Student: The target is a DUF4806 domain-containing protein from Aedes albopictus.

Target sequence: MGDHRNIPTHIRRLFSDRSLENYTYHGVNNPQYPRKAMKDYDIFTNCLLVAWEDDGITADELRMSLIKATQKAKQHLSSARYYKRYREQLLEKRKASWKSKKFISE

Starting minibinder: MSKLDKLIDRLAESAENHPEQFKDLEFADDTDEKELAEIKEKMKSGEIKPSLEKALEIIVKSAKKGAKEEGMNPAEYLLKKLKKAKSAQ

Structure prediction before any mutation:
Amino acid sequence: MGDHRNIPTHIRRLFSDRSLENYTYHGVNNPQYPRKAMKDYDIFTNCLLVAWEDDGITADELRMSLIKATQKAKQHLSSARYYKRYREQLLEKRKASWKSKKFISE
Amino acid sequence: MSKLDKLIDRLAESAENHPEQFKDLEFADDTDEKELAEIKEKMKSGEIKPSLEKALEIIVKSAKKGAKEEGMNPAEYLLKKLKKAKSAQ
Repeated sequence: MGDHRNIPTHIRRLFSDRSLENYTYHGVNNPQYPRKAMKDYDIFTNCLLVAWEDDGITADELRMSLIKATQKAKQHLSSARYYKRYREQLLEKRKASWKSKKFISE
Repeated sequence: MSKLDKLIDRLAESAENHPEQFKDLEFADDTDEKELAEIKEKMKSGEIKPSLEKALEIIVKSAKKGAKEEGMNPAEYLLKKLKKAKSAQ
């Protein structure tokens, strides 16, 4: 329970979900789907600690908040891709139904 | 040195020493320009005293907006503005 102040939400206000999607905290060395390591980026580690210094946030609590922020970003983009495909399927069904109705009414 | 000055100095150091890390990042960009301007004005007048995390949000979003307007990388814009602010001392 390391999130006292909605830090993951604030992180997502700083960085786009598309950018955060490309990261994990430790990184992933997969040539097909690489993930950059947040722990190696000065802005994620040192600059953010300064930003929350007065709240007493530890490096470990910030680490957990970064992990949650990337998870939320990935979940959001995954949902968006799913609903985009679902909407496209509905449009194809409506186009097929419209063609059937046009054919019958002639 | 104020805590805001410490944050600004740390960001400038990061942008100077690690500009490639800033090129890889896309800052969030759906800020209402009126809201941003209002918060900046309230901070200057002393009406509000922002937390450091709010100050960071304002700095980053202002840099994205300014960099877009000047057609430059946000890291380059941020470093330019922070160096100018320091030299005005």

All structures and binding effects here are computed predictions, not measurements.

What happens with binder mutations R10K, L52E and E57K? Arg10 forms a salt bridge with target Asp42 and rests on Asn46, Cys47 and Val50. Leu52 touches target Ala51, and Glu57 touches Leu14.

Tutor: Predicted affinity decreases, so the starting design remains the incumbent. No reliable binding pose emerges. Placing a charge beside nonpolar target Ala51 may be costly, but the three effects cannot be separated.

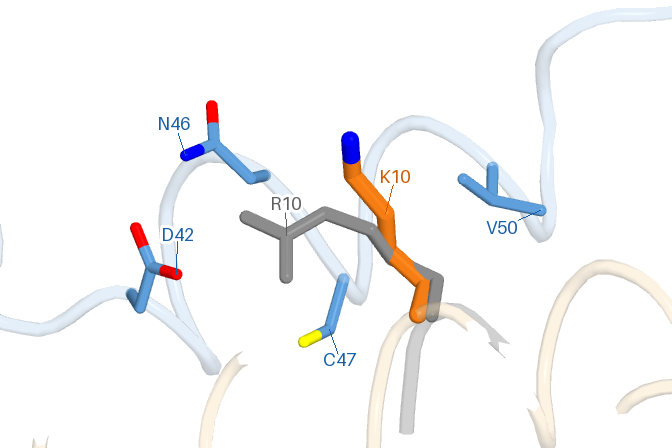
R10K near target Asp42, Asn46, Cys47 and Val50, with the old side chain gray, the new one orange and target residues blue. Here and below, any dashes link polar atoms that lie close in one sampled model; the description keeps to bonds found in a majority of the models.

Student: What about K3R, L7F and L52I? Lys3 pairs with target Asp54, Leu7 lies against Val50 and Ala51, and Leu52 touches Ala51.

Tutor: The calculation favors this design, and it becomes the incumbent. Arg3 rests on target Asp54, pairs with Asp55 and hydrogen-bonds to the Ala51 backbone, while binder Lys6 takes over the Asp54 salt bridge. Phe7 covers target Cys47 and Ala51, and Ile52 only grazes Ala51. Arginine's multiple hydrogen-bond donors and phenylalanine's broad ring plausibly suit this partly acidic, partly nonpolar helix.

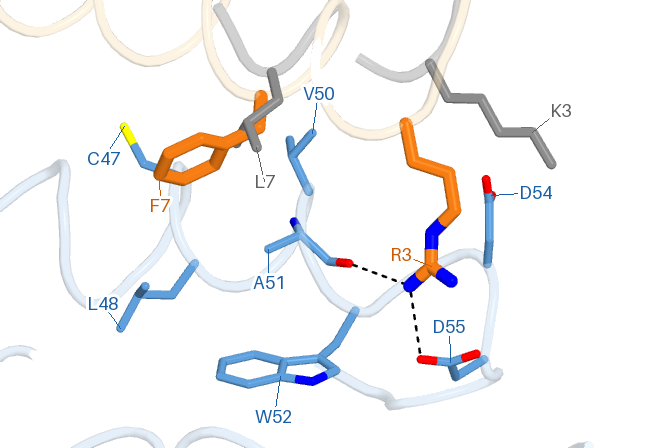
L7F and K3R near target Cys47, Ala51, Asp54 and Asp55.

Student: And R3W, L11A and Q21W? Arg3 engages target Ala51, Asp54 and Asp55, and Leu11 touches Cys47. Gln21 rests on target Tyr41 and hydrogen-bonds to the backbone of Asp40 and Asp42.

Tutor: That is a predicted loss. Trp3 lies on target Ala51 and Trp52, Trp21 lies on Tyr41 and Asp42, and Ala11 scarcely reaches Cys47. The added ring surface probably cannot repay the lost polar bonds and thinner packing.

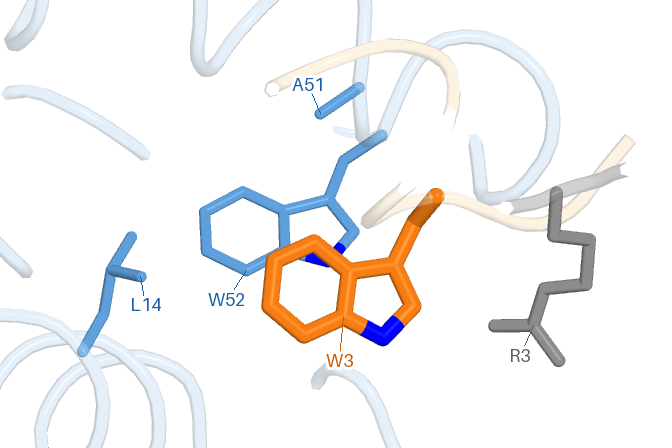
R3W in superposition, near target Leu14, Ala51 and Trp52.

Student: How do D24F, E53Q and V60I fare? Asp24 hydrogen-bonds to target Tyr41, and Val60 touches Leu14. Glu53 contacts target His10 and hydrogen-bonds to Trp52, but sits near the like-charged Asp55.

Tutor: They are inferior by the score. Gln53 hydrogen-bonds to target Asp55 instead of Trp52, Ile60 still touches Leu14, and Phe24 merely brushes Ser19. Relieving the repulsion may not offset losing the Tyr41 bond and binder Lys6's salt bridge.

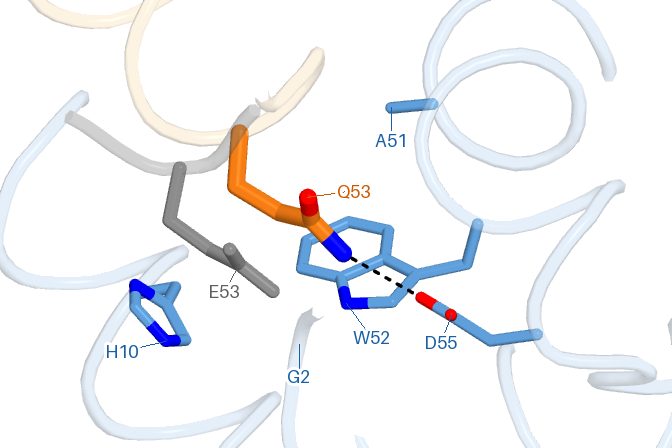
E53Q near target His10, Trp52 and Asp55.

Student: What of R3Y, D24M and A28M? Arg3 pairs with target Asp55, and Asp24 bonds to Tyr41. Ala28 touches target Arg13 and Leu14, sharing a backbone hydrogen bond with the latter.

Tutor: Predicted affinity falls sharply, and the binder cannot be placed with confidence. Removing two polar anchors together could explain it.

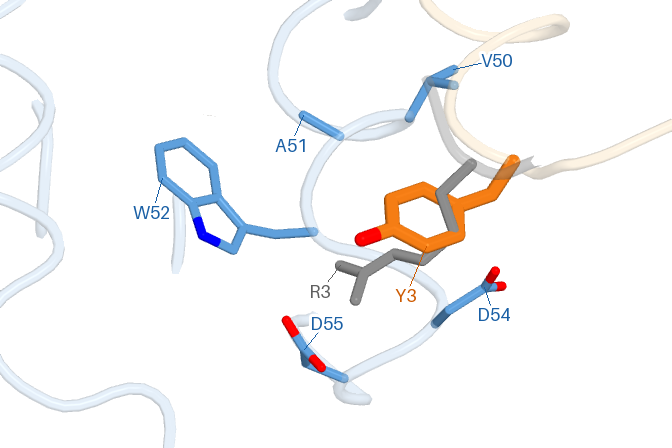
R3Y in superposition, near target Ala51, Asp54 and Asp55.

Student: Suppose we take R3K, F7L and A85L? Arg3 bonds to target Ala51 and Asp55, Phe7 covers Cys47 and Ala51, and Ala85 has no stable target contact.

Tutor: The calculation disfavors them. Lys3 only rests on target Asp54, Leu7 touches Val50, and Leu85 stays off the interface. Since Ile52 is retained, this suggests that Arg3, Phe7 or both contributed to the earlier predicted gain.

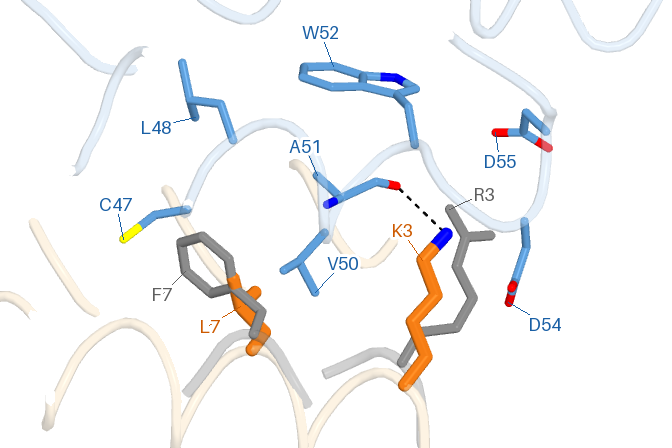
R3K and F7L near target Cys47, Val50, Ala51, Asp54 and Asp55.

Student: What do A28Y, L56M and K83L do? Ala28 sits against target Arg13 and Leu14, Leu56 touches Leu14, and Lys83 makes no lasting contact.

Tutor: They bring a large predicted gain and a new incumbent. Tyr28 keeps the backbone bond and extends across target Arg13, Leu14 and Phe15. Met56 reaches target Leu14, Ala51 and Trp52, while Leu83 makes no steady contact. Binder Asp24 also gains a hydrogen bond with target Tyr23. A broad ring and a flexible nonpolar chain probably cover the patch around Leu14 more fully, though neither is tested alone.

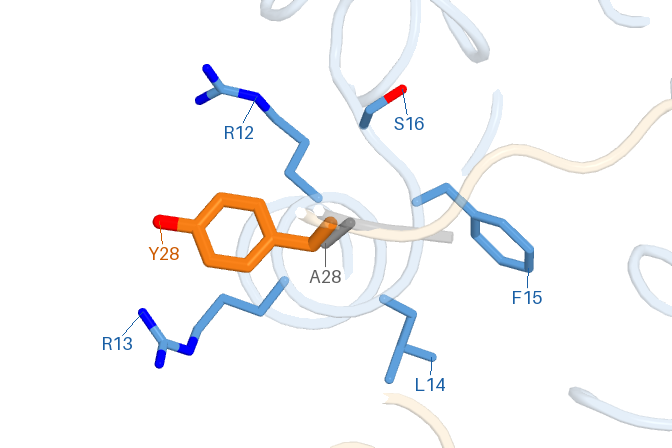
A28Y near target Arg13, Leu14 and Phe15.

Student: How about R10A, F27L and K40A? Arg10 pairs with target Asp42, Phe27 leans on Phe15, and binder Lys40 is off the interface.

Tutor: Predicted affinity falls. Ala10 still touches target Cys47 and Val50 but has no salt bridge, Leu27 retains Phe15, and Ala40 adds no contact. Binder Asp24 loses its contacts with target Tyr23 and Lys36. Which change matters is unclear.

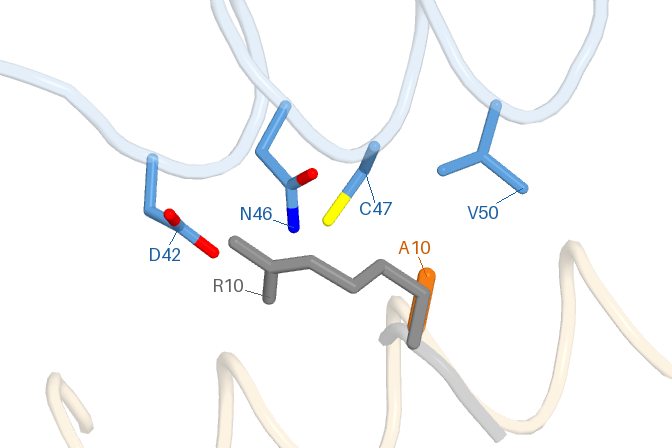
R10A near target Asp42, Cys47 and Val50.

Student: And F7Y, Y28F and I52V? Phe7 covers target Cys47 and Ala51, Tyr28 spans Arg13 to Phe15, and Ile52 touches Ala51.

Tutor: This design is strongly disfavored by the calculation and has no dependable pose. Burying a hydroxyl at position 7 could be costly, as could removing one at 28 or shortening residue 52, but no contacts are available to decide.

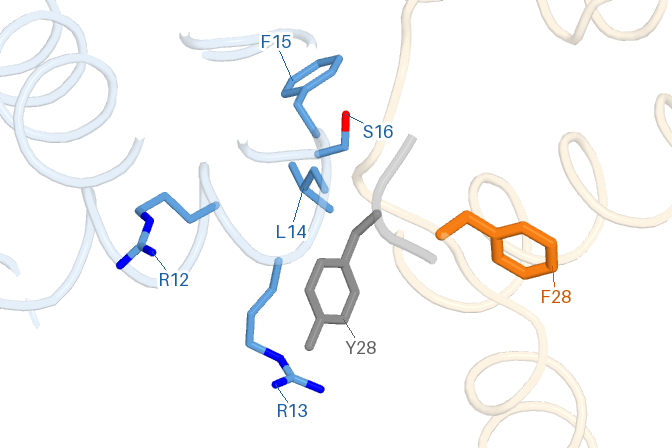
Y28F in superposition, near target Arg13, Leu14 and Phe15.

Student: What follows from Y28A, I52L and M56I? Tyr28 covers target Arg13 to Phe15, Ile52 meets Ala51, and Met56 touches Leu14, Ala51 and Trp52.

Tutor: Predicted affinity decreases greatly. Ala28 keeps the backbone bond but packs only against target Arg13, Ile56 reaches only Leu14, and Leu52 still meets Ala51. With Leu83 retained, this supports the inference that packing from positions 28 and 56 drove the earlier large gain.

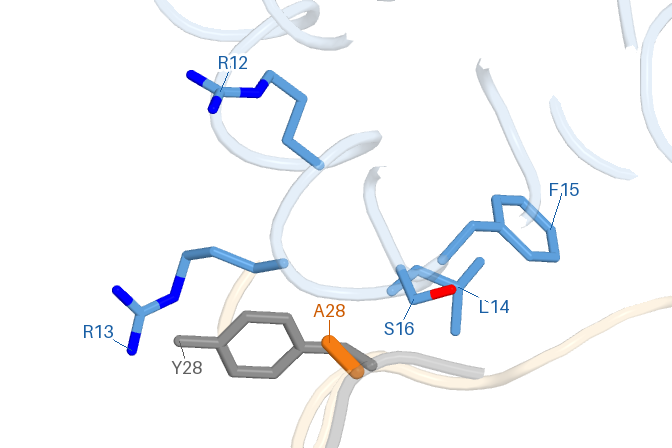
Y28A near target Arg13, Leu14 and Phe15.

Student: What about R3F, L11I and Q21R? Arg3 pairs with target Asp55, Leu11 touches Ile43 and Cys47, and Gln21 bonds to the Asp40 and Asp42 backbone.

Tutor: The result is far inferior by the score, with no trustworthy pose. Phenylalanine can make none of Arg3's side-chain bonds, though the other mutations may also contribute.

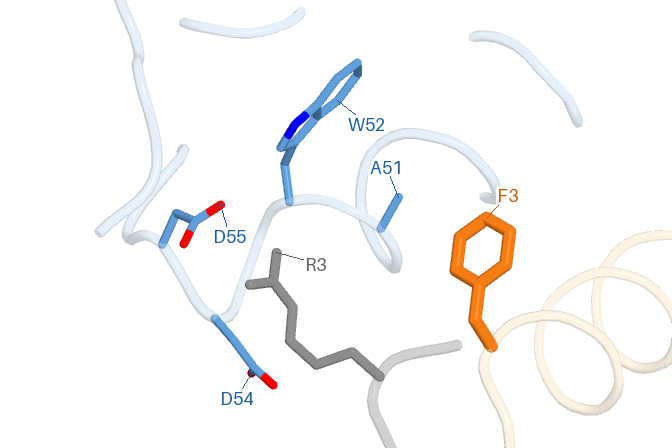
R3F in superposition, near target Ala51, Asp54 and Asp55.

Student: How do S14Y, I52V and K61E compare? Ser14 hydrogen-bonds to target Asp42, Ile52 touches Ala51, and Lys61 sits near the like-charged Arg13.

Tutor: They give a large predicted loss, and the pose is unresolved. Tyrosine may be too bulky for serine's place, outweighing any help from reversing the charge. I52V also appeared in another strongly disfavored design, so it too is suspect.

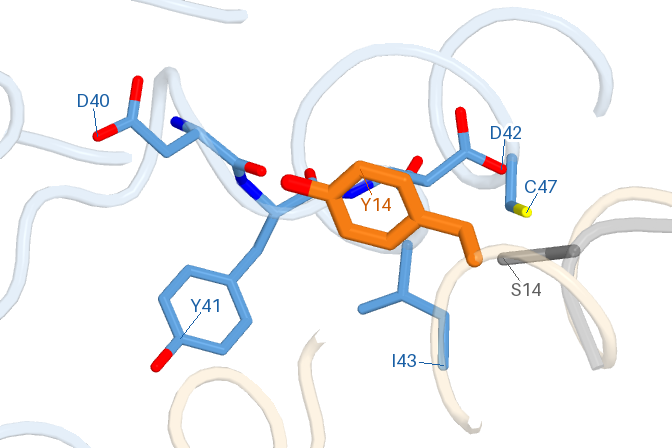
S14Y in superposition, near target Tyr41, Asp42 and Ile43.

Student: And F27L, A75M and A85R? Phe27 leans on target Phe15, while neither alanine makes a steady contact.

Tutor: Predicted affinity rises, making this the incumbent. Leu27 only skims target Leu14, Phe15 and Ser16, but Met75 now reaches Phe15. Arg85 stays off the interface. Binder Glu26 gains a hydrogen bond to target Ser16 and a salt bridge with Arg18, and Leu25 touches Tyr23. F27L previously appeared in a disfavored design, so it may work best with methionine sharing the Phe15 surface.

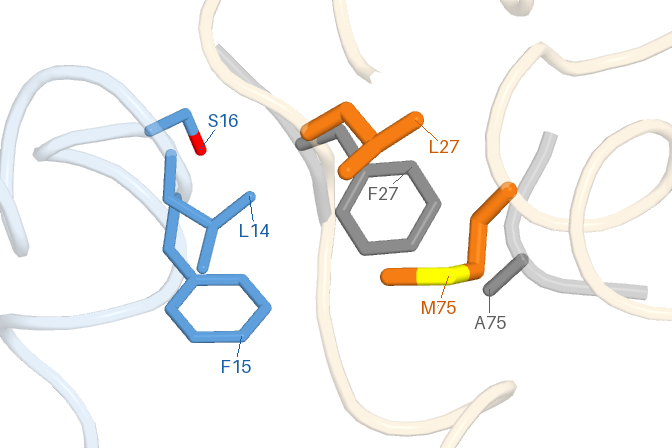
F27L and A75M near target Leu14, Phe15 and Ser16.

Student: What happens with R10A, A37E and K81A? Arg10 pairs with target Asp42 and touches Cys47 and Val50. The other two have no stable contacts.

Tutor: Predicted affinity is essentially unchanged, and the incumbent stays. Ala10 keeps both nonpolar contacts, binder Ser14 settles against target Asp42, and Glu37 and Ala81 add no contacts. The salt bridge seems dispensable here, which cautions against blaming it for earlier losses.

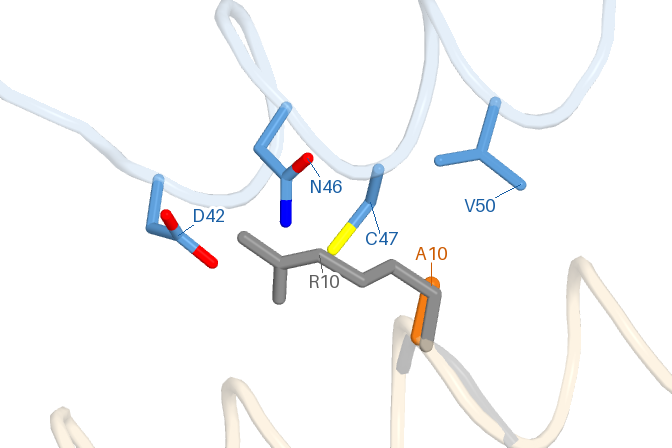
R10A beside target Asp42, Asn46, Cys47 and Val50.

Student: What of E20D, I59L and K80Q, where none of the original residues steadily touches the target?

Tutor: The design is about level by the score and is not kept. The replacements also stay off the interface. Binder Glu26 loses its salt bridge with target Arg18, apparently at little cost.

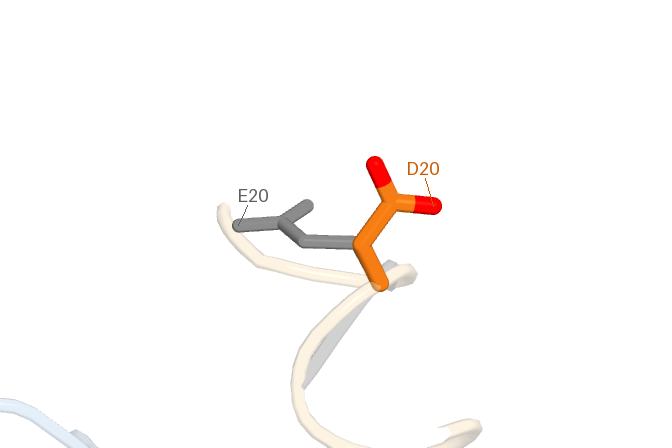
E20D, with no target residue close enough to draw.

Student: How about S14N, E26D and M56Q? Ser14 bonds to target Asp42, Glu26 to Ser16, Arg18 and Ser19, and Met56 rests on Leu14 and Trp52.

Tutor: Predicted affinity drops steeply, leaving no credible pose. Aspartate may be too short for Glu26's network, and glutamine puts a polar amide on a nonpolar patch. Asn14's share is unknown.

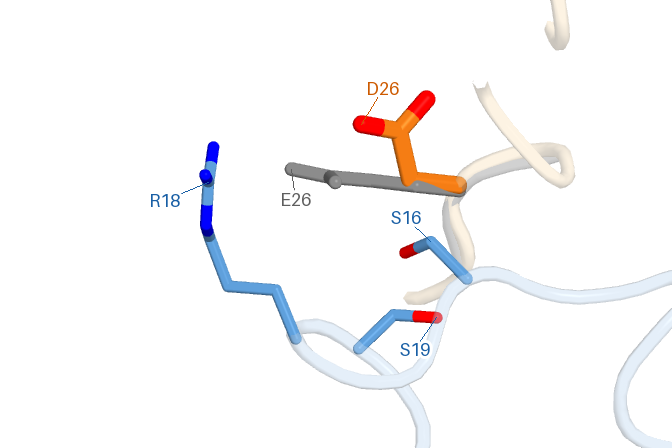
E26D near target Ser16, Arg18 and Ser19.

Student: And R3K, F7L and Q21E? Arg3 engages target Ala51, Asp54 and Asp55, Phe7 covers Cys47, Leu48 and Ala51, and Gln21 bonds to the Asp40 and Asp42 backbone.

Tutor: The calculation disfavors this design. Lys3 hardly reaches target Asp54, and Leu7 only brushes Cys47 and Ala51. Glu21 bonds to the backbone of target Asp42 and Ile43, but brings negative charge beside acidic residues. Both designs reverting positions 3 and 7 lose, which suggests keeping that pair.

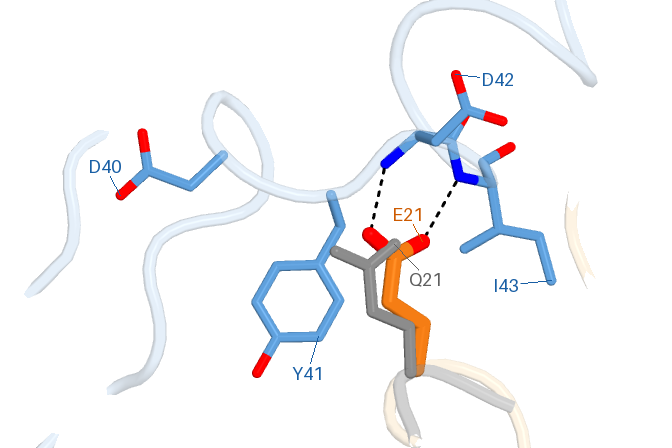
Q21E near target Asp40, Tyr41, Asp42 and Ile43.

Student: What do F22V, L25W and Y28W do? Phe22 touches target Ile43, Leu25 nestles among Phe15, Tyr23, Ile43 and Phe44, and Tyr28 lies on Arg13 and Leu14.

Tutor: They cause a large predicted loss, and the pose shifts. Val22 loses contact, and Trp25 retains only target Ile43. Trp28 touches target Phe15 and bonds to the Leu14 backbone, while binder Glu26 loses its bonds to Ser16. The tryptophans probably crowd a closely fitted loop.

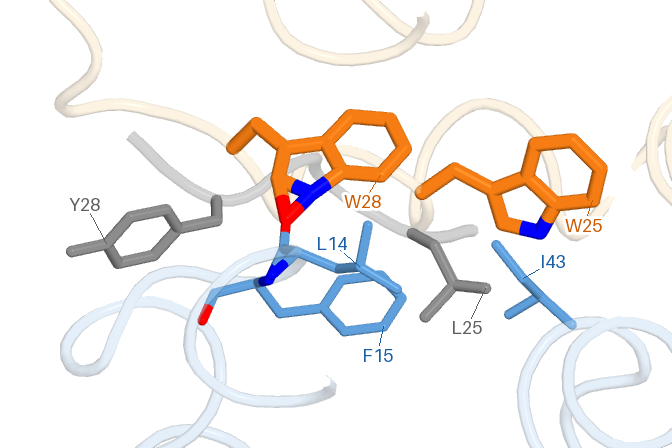
Y28W and L25W in superposition, near target Leu14, Phe15 and Ile43.

Student: Which design is best overall, and what does this target want?

Tutor: The best carries K3R, L7F, F27L, A28Y, L52I, L56M, A75M, K83L and A85R. It is far superior to the start by the score, with a confidently predicted interface.

Final sequence: MSRLDKFIDRLAESAENHPEQFKDLELYDDTDEKELAEIKEKMKSGEIKPSIEKAMEIIVKSAKKGAKEEGMNPMEYLLKKLLKRKSAQ

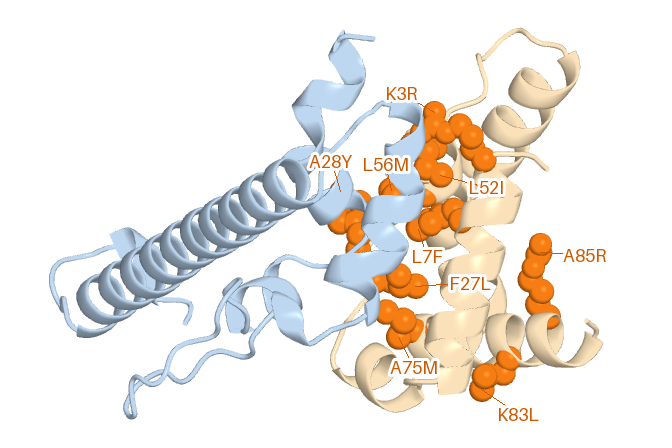
The final complex, with the target pale blue, the binder pale orange and side chains that differ from the start as orange spheres.

Tutor: The predictions favor well-fitted nonpolar packing: Phe7 over target Cys47, Leu48 and Ala51, Leu25 in the pocket of Phe15, Tyr23, Ile43 and Phe44, and Tyr28 and Met56 around Leu14. Met75 adds cover on target Phe15.

Around that packing, they favor Arg3 beside target Asp54 and Asp55, small Ser14 at Asp42, and neutral Gln21 against the nearby backbone. Binder Asp24 bonds to target Tyr41, and Glu26 to Ser16. The salt bridges from Arg10 and Glu26 appear less important.

They argue against aromatics at position 3, extra bulk at 14 or 25, shrinking 7, 28 or 52, and polar side chains at 56. Because the mutations come in groups, each single-position preference remains an inference.